Designing a nanobody against a bacterial rhodanese domain-containing protein

The target is a bacterial rhodanese domain-containing protein with this sequence: MSVSEQYAYYQHKLAWEMDAWDLFTARQAGENIVVVDGRNARAFQQEHIPGAINLPHRQLSAGTTRHLATDALYVCYCDGIGCNGSTHTALKLLALGFCVKELTGGLVWWKQEGYATNGDAGQSGQEMQCGCR

The starting nanobody, numbered sequentially rather than by an antibody scheme, is: EVQLVESGGGVVQPGGSLRLSCVASRIKVSLYPMAWYRQTPGNQRDWLATIFPSGDTYYADSVKGRFTVSRDNAKNTVYLQMNSLRPEDTALYYCRDLPHMYWGQGTLVTVSS

A model of the two together, with the target as the first chain:
Amino acid sequence: MSVSEQYAYYQHKLAWEMDAWDLFTARQAGENIVVVDGRNARAFQQEHIPGAINLPHRQLSAGTTRHLATDALYVCYCDGIGCNGSTHTALKLLALGFCVKELTGGLVWWKQEGYATNGDAGQSGQEMQCGCR
Amino acid sequence: EVQLVESGGGVVQPGGSLRLSCVASRIKVSLYPMAWYRQTPGNQRDWLATIFPSGDTYYADSVKGRFTVSRDNAKNTVYLQMNSLRPEDTALYYCRDLPHMYWGQGTLVTVSS
Repeated sequence: MSVSEQYAYYQHKLAWEMDAWDLFTARQAGENIVVVDGRNARAFQQEHIPGAINLPHRQLSAGTTRHLATDALYVCYCDGIGCNGSTHTALKLLALGFCVKELTGGLVWWKQEGYATNGDAGQSGQEMQCGCR
Repeated sequence: EVQLVESGGGVVQPGGSLRLSCVASRIKVSLYPMAWYRQTPGNQRDWLATIFPSGDTYYADSVKGRFTVSRDNAKNTVYLQMNSLRPEDTALYYCRDLPHMYWGQGTLVTVSS
């Protein structure tokens, strides 16, 4: 891998991933974002990011996605750092013509930052302030 | 900034063929997923086909077997070969650079006798 290729890799990583703060603030600003939970339905029912849709990645198809807006940004997440399910979800959505990013740190980090979750084990969020990271 | 220019649209009879072109600038089409869409008035753009840098291709059921997406890296161009055209294929056709979320202005295809 040349130095130019390595530089491009890191630029793309910054461009096509976002962290929990990025997602929270983009949604508060009213950006056209759909949060995608690629985990199974049981995991989704237990706890998920508020407003997320559940599209288990093994079930993704043209049929299961035909009602989705084509001009939205789809932000995919999984449980956390040890889970690459969101990468699989992103690739399948790209194949179907959707624009995607991944949520860094998944549901685990979303919760660690104090954001709300919905579901049977959902938690209340904490008020977030704009601050230095 | 990325610019995409679609061309090759026109009027064609049912059963005919057309090849659409999407010429890209400021990106290399070989490095990013590229896709084709079409739009009729009052509706969102419908996805038709995607080509990945690997050369893997994916198609909507409505066009599978009739449309083929391809690219020419030397010309920095993505193509949509449309065969066995039907009146319902009449639409404005767009290409898209998926990672950068850019649309072209589109090229009109009219299928009528």

All structures and effects described here are computed predictions, and none has been measured experimentally.

What happens when Y58L replaces the binder's CDR2 tyrosine, which rests against target Ala95? Compared with the starting design, our initial reference, the mutant is predicted to bind far worse. It has no reliable bound pose, perhaps because leucine cannot cover the small alanine as a broad, flat ring does.

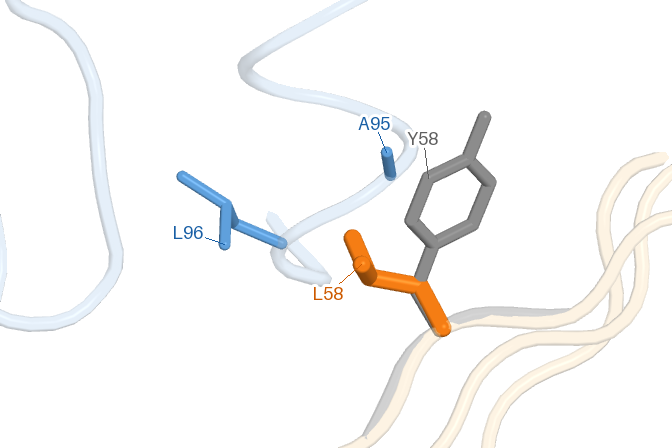
Y58L is overlaid on the reference pose near target Ala95 and Leu96, with the old side chain gray, the new one orange and target residues blue. These views use one predicted model apiece and draw its polar contacts as dashes; the text follows the consensus of the predictions, so the two can differ.

How do F52L and R96K fare together? Binder Phe52 lies against target Leu94 and Ala95, while binder Arg96 hydrogen-bonds to the backbone of target Thr70. The pair brings a large predicted loss, with no convincing placement on the target. Both swaps look conservative, and this mutant alone cannot tell us which matters.

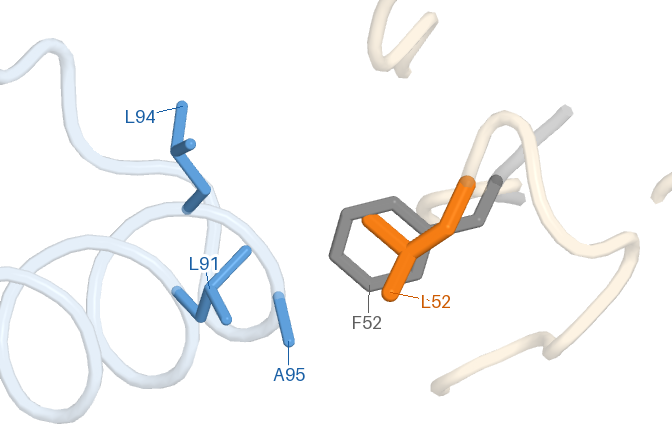
F52L is shown with target Leu91, Leu94 and Ala95.

Does L98H suit the CDR3 position where leucine contacts target Leu94 and Gly97? This mutant is predicted to bind much worse, and its position on the target becomes uncertain. A polar imidazole is probably a poor substitute for a hydrocarbon side chain on this nonpolar patch.

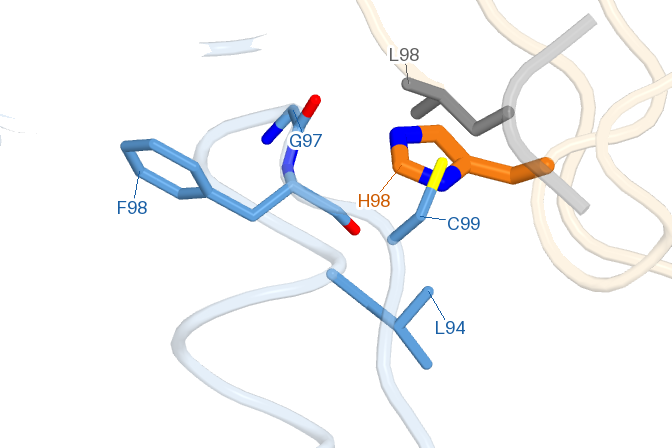
L98H is shown with target Leu94, Gly97, Phe98 and Cys99.

What about P33V, at a CDR1 proline that only grazes target Leu94? The result is a predicted gain, and the mutant becomes the reference. Valine also just brushes Leu94, but binder Leu98 and Pro99 now reach target Cys99, and binder Met101 meets target Asp71. The benefit seems indirect: removing proline's backbone constraint may let the neighboring CDR3 settle closer.

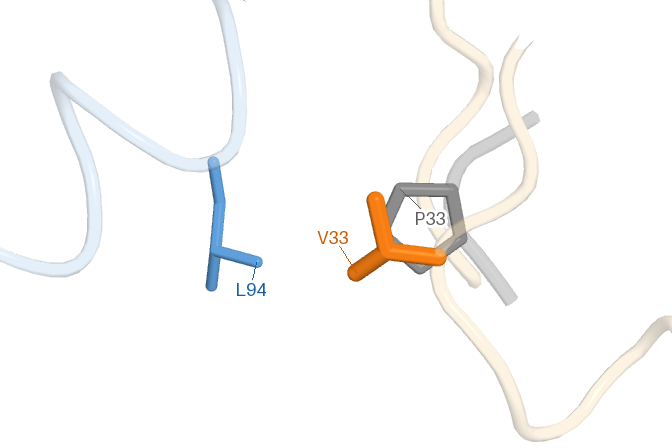
P33V is shown beside target Leu94.

Next, what does T50V do? Binder Thr50, in CDR2, sits against target Ala95 and hydrogen-bonds to its backbone. The predicted loss is large, and no dependable complex emerges. Valine has nearly the shape of threonine but carries a methyl in place of the hydroxyl, so the missing hydrogen bond is the likely cause.

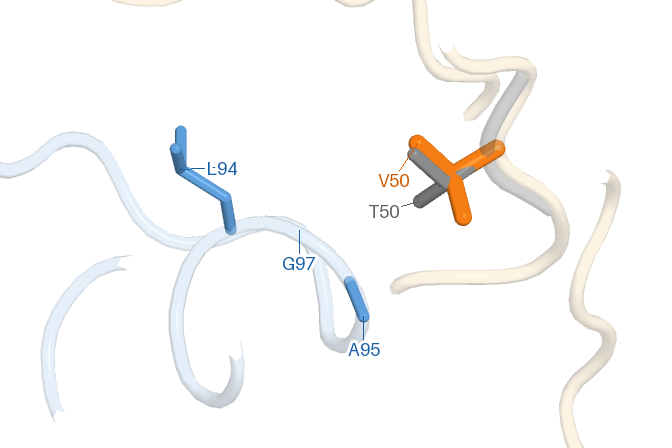
T50V is overlaid on the reference pose near target Leu94, Ala95 and Gly97.

How does the binder respond to L98R, now that its Leu98 touches target Leu94, Gly97, Phe98 and Cys99? It is predicted to bind far worse, without a well-defined pose. Like the histidine mutant, this suggests that the site favors a compact, nonpolar side chain. Burying arginine's charge would be costly.

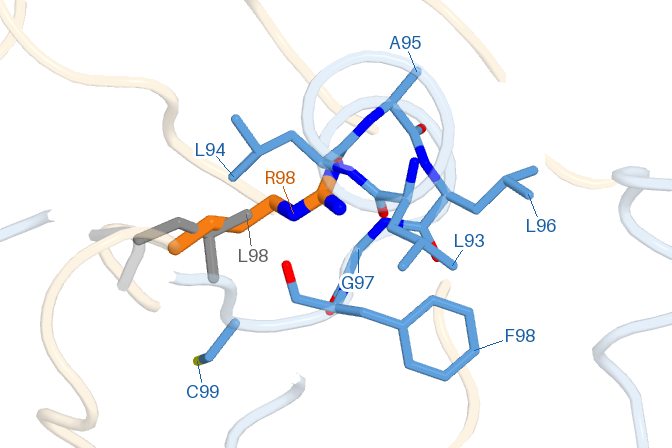
L98R is overlaid on the reference pose beside target residues Leu93 through Cys99.

Suppose T50M is combined with P99V: what follows? Binder Thr50 supplies the hydrogen bond to target Ala95, and binder Pro99, in CDR3, contacts target Trp16 and Cys99. A large predicted loss follows, with no settled binding arrangement. Methionine lacks the hydroxyl, as valine did at position 50, which could suffice, although the two mutations are not separated here.

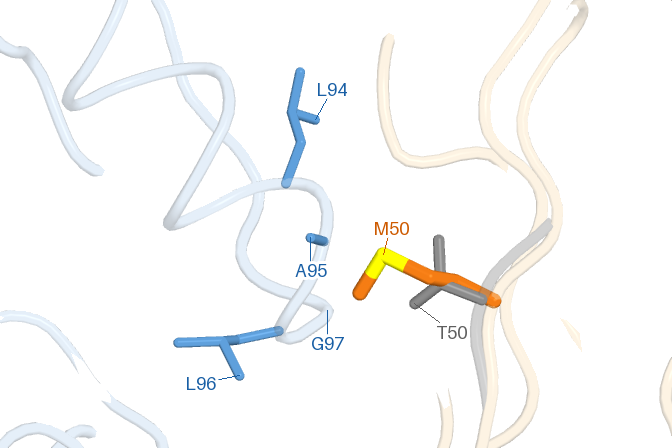
T50M is overlaid on the reference pose near target Leu94, Ala95, Leu96 and Gly97.

And if the same binder residues, Thr50 on target Ala95 and Pro99 on target Trp16 and Cys99, receive T50L and P99F? This mutant is predicted to bind much worse and cannot be placed reliably. Leucine cannot make the threonine's hydrogen bond either, so we learn little about phenylalanine at position 99.

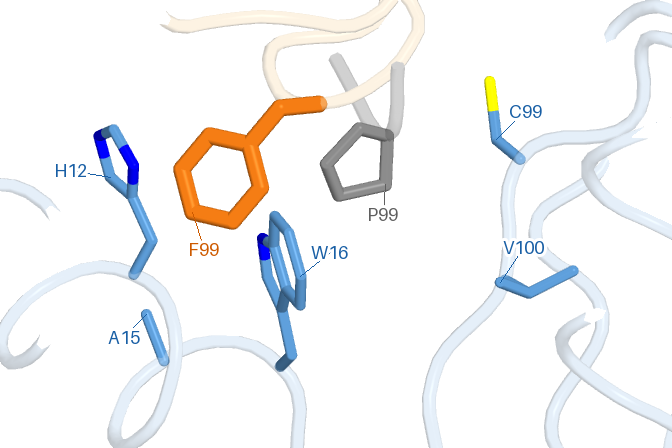
P99F is shown with target His12, Ala15, Trp16, Cys99 and Val100.

What comes of pairing Y32K with Y58I? Binder Tyr32, in CDR1, lies against target His12 and Trp16 and hydrogen-bonds to the histidine, while binder Tyr58 covers target Ala95. Together they give a large predicted loss and an uncertain pose. Isoleucine may share leucine's shortcoming at position 58, but the lysine's contribution is unknown.

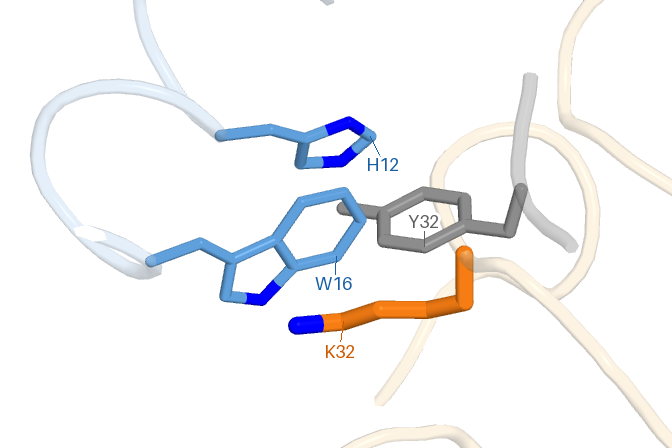
Y32K is shown with target His12 and Trp16.

Where do L31K and P99V lead? In the reference, binder Leu31 touches target Glu5, and binder Pro99 touches target Trp16 and Cys99. The mutant is predicted to bind about as well, so the reference stays. Lys31 finds no lasting partner, despite the glutamate's opposite charge. Val99 keeps only Trp16, and binder Tyr32 lets go of target His12. These contacts appear dispensable, and the tolerance of Val99 points toward T50M as the trouble in the earlier pair.

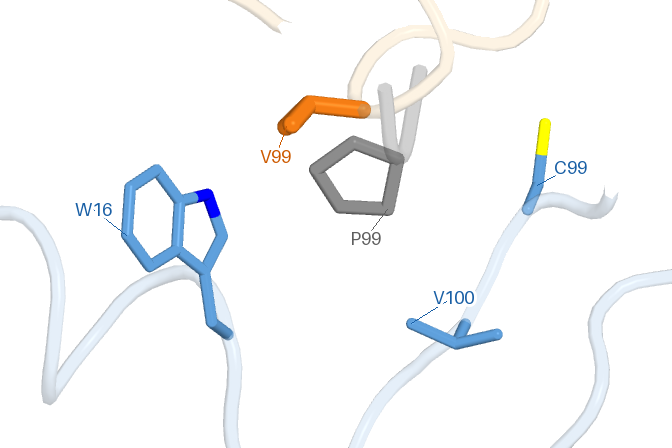
P99V is shown with target Trp16, Cys99 and Val100.

What is the effect of T50F with Y58M, changing both the binder threonine that hydrogen-bonds to target Ala95 and the tyrosine that rests on it? The mutant is predicted to bind far worse, and no credible pose is found. It gives up both the hydroxyl at 50 and the ring at 58, and either change might be enough.

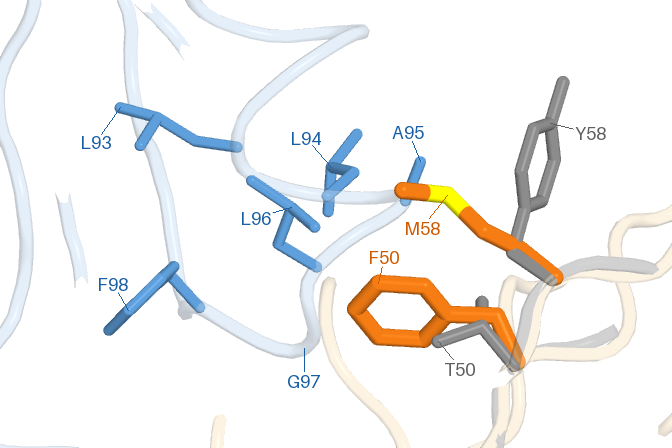
T50F and Y58M are overlaid on the reference pose beside target residues Leu93 through Phe98.

How does R96K behave alone? Binder Arg96, at the base of CDR3, now hydrogen-bonds to the backbone of target Thr70 and Gly97 and touches target Cys99. The outcome is a large predicted loss, with no stable placement. Lysine keeps the charge, so what matters is probably arginine's reach and its several hydrogen-bond donors. This mutation could also account for the earlier result with F52L.

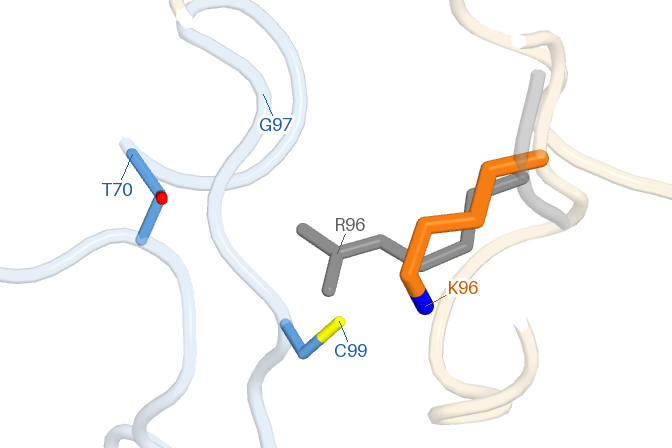
R96K is shown with target Thr70, Gly97 and Cys99.

What do Y32T and T50E do, given that binder Tyr32 contacts target His12 and Trp16 and binder Thr50 bonds to target Ala95? The mutant is predicted to bind much worse and has no trustworthy pose. Glutamate is polar, but its carboxylate normally cannot donate a hydrogen bond as a hydroxyl does. That is a plausible cause, though Y32T may contribute.

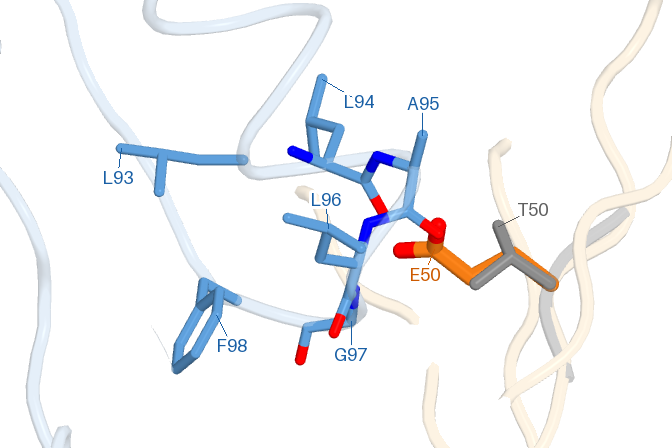
T50E is overlaid on the reference pose beside target residues Leu93 through Phe98.

Does Y32W alter matters, putting a larger ring where binder Tyr32 meets target His12 and Trp16? Predicted binding is essentially unchanged, and the reference is kept. Tryptophan leans on both residues but makes no hydrogen bond to His12, another sign that this bond contributes little.

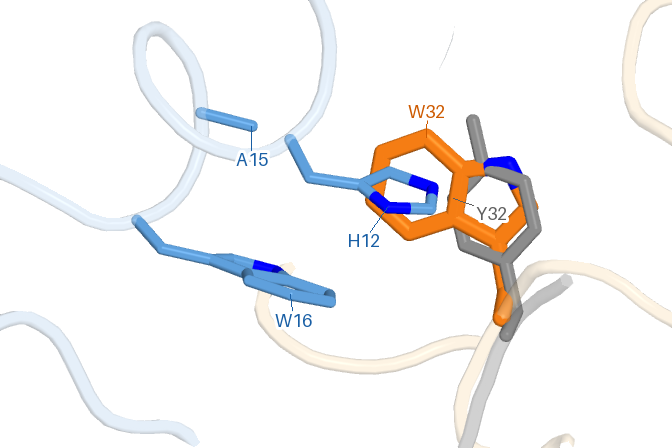
Y32W is shown with target His12, Ala15 and Trp16.

What happens with L31G and P99L, which replace the binder leucine on target Glu5 and the binder proline on target Trp16 and Cys99? This mutant is predicted to bind better and takes over as the reference. Gly31 has no persistent contact, and Leu99 rests on target Ala15 instead. Binder Tyr32 loses target His12, and binder Arg96 loses target Cys99. The contacts do not explain the gain. Both mutations loosen the backbone, which might help the loops fit, but neither can be credited alone.

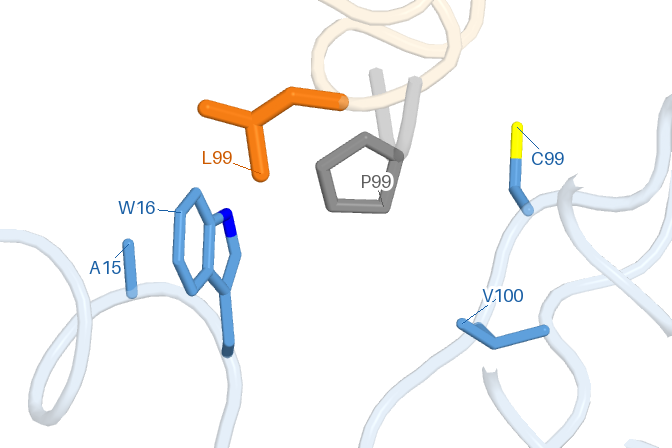
P99L is shown with target Ala15, Trp16, Cys99 and Val100.

How does R96H fare in this reference, where binder Arg96 still bonds to the backbone of target Thr70 and Gly97? It produces a large predicted loss and leaves the pose unresolved. Histidine is shorter and usually uncharged, and like lysine it probably cannot reproduce arginine's hydrogen-bonding geometry.

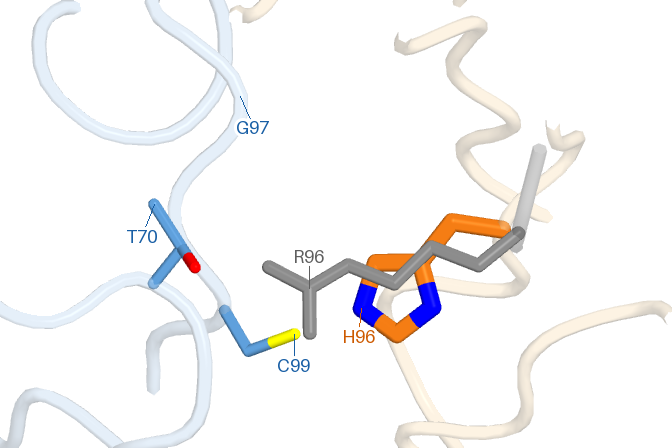
R96H is shown with target Thr70, Gly97 and Cys99.

What about Y32S together with F52M? Binder Tyr32 by now has no consistent target contact, while binder Phe52 lies against target Leu94 and Ala95. The pair yields a predicted gain and becomes the reference. Ser32 stays clear of the target, and Met52 only skims target Leu91 and Ala95.

The new contacts arise in CDR3. Binder Leu98 picks up target Phe98, while binder Leu99 reaches target Leu94 and uses its backbone to hydrogen-bond to target Trp16. In exchange, binder Arg96 loses its bond to target Gly97, binder Leu98 leaves target Cys99, and binder Met101 leaves target Ala72. Removing two bulky rings may give CDR3 room to shift, though their separate effects are unknown.

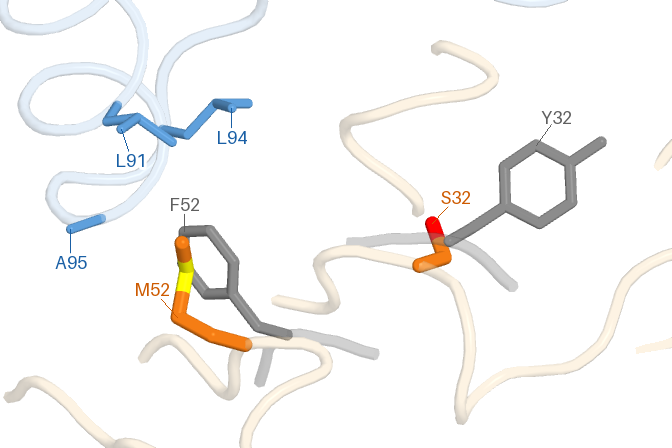
F52M and Y32S are shown with target Leu91, Leu94 and Ala95.

This design is the best overall, carrying L31G, Y32S, P33V, F52M and P99L. It is predicted to bind far better than the starting nanobody, with a confidently modelled interface. Its sequence is: EVQLVESGGGVVQPGGSLRLSCVASRIKVSGSVMAWYRQTPGNQRDWLATIMPSGDTYYADSVKGRFTVSRDNAKNTVYLQMNSLRPEDTALYYCRDLLHMYWGQGTLVTVSS

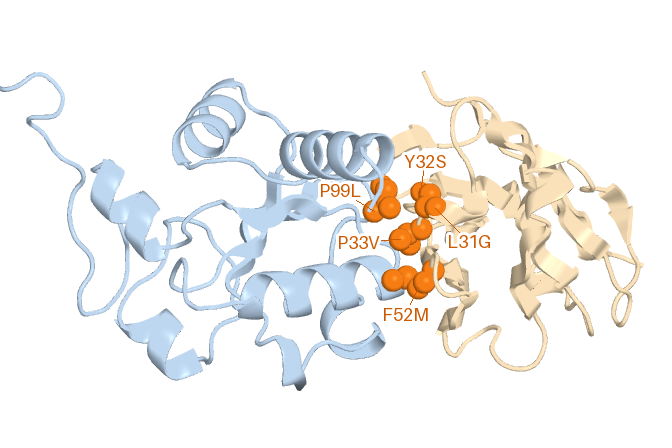
The final complex shows the target in pale blue, the binder in pale orange and the side chains that differ from the start as orange spheres.

So what does this target want from a binder? The predictions favor nonpolar cover over target Leu94 through Cys99, with well-placed hydrogen bonds to the exposed backbone. At target Ala95, they favor the small hydroxyl-bearing side chain of binder Thr50 and the aromatic ring of binder Tyr58. They also favor arginine at binder position 96, reaching the backbone of target Thr70, and leucine at 98, against target Leu94, Gly97 and Phe98.

Several unmutated binder residues complete the modelled interface, although their importance is untested. In the framework, Tyr37 bonds to the backbone of target Gly97, Trp47 covers target Leu96 and Gly97, Gln44 bonds to the backbone of target Leu68 and Thr70, and Arg45 bonds to target Thr70 and forms a salt bridge with target Asp71. In CDR3, Met101 lies against target Leu73, Cys99 and Lys101.

The predicted gains come from binder positions 31 to 33, 52 and 99. There the favored combination is small CDR1 side chains, a flexible methionine at 52 and a leucine at 99 that meets target Trp16 and Leu94. Contacts with target Glu5 and His12 seem optional. The predictions argue against removing the hydroxyl at binder position 50, an aliphatic side chain at 58, lysine or histidine at 96, and a polar or charged residue at 98.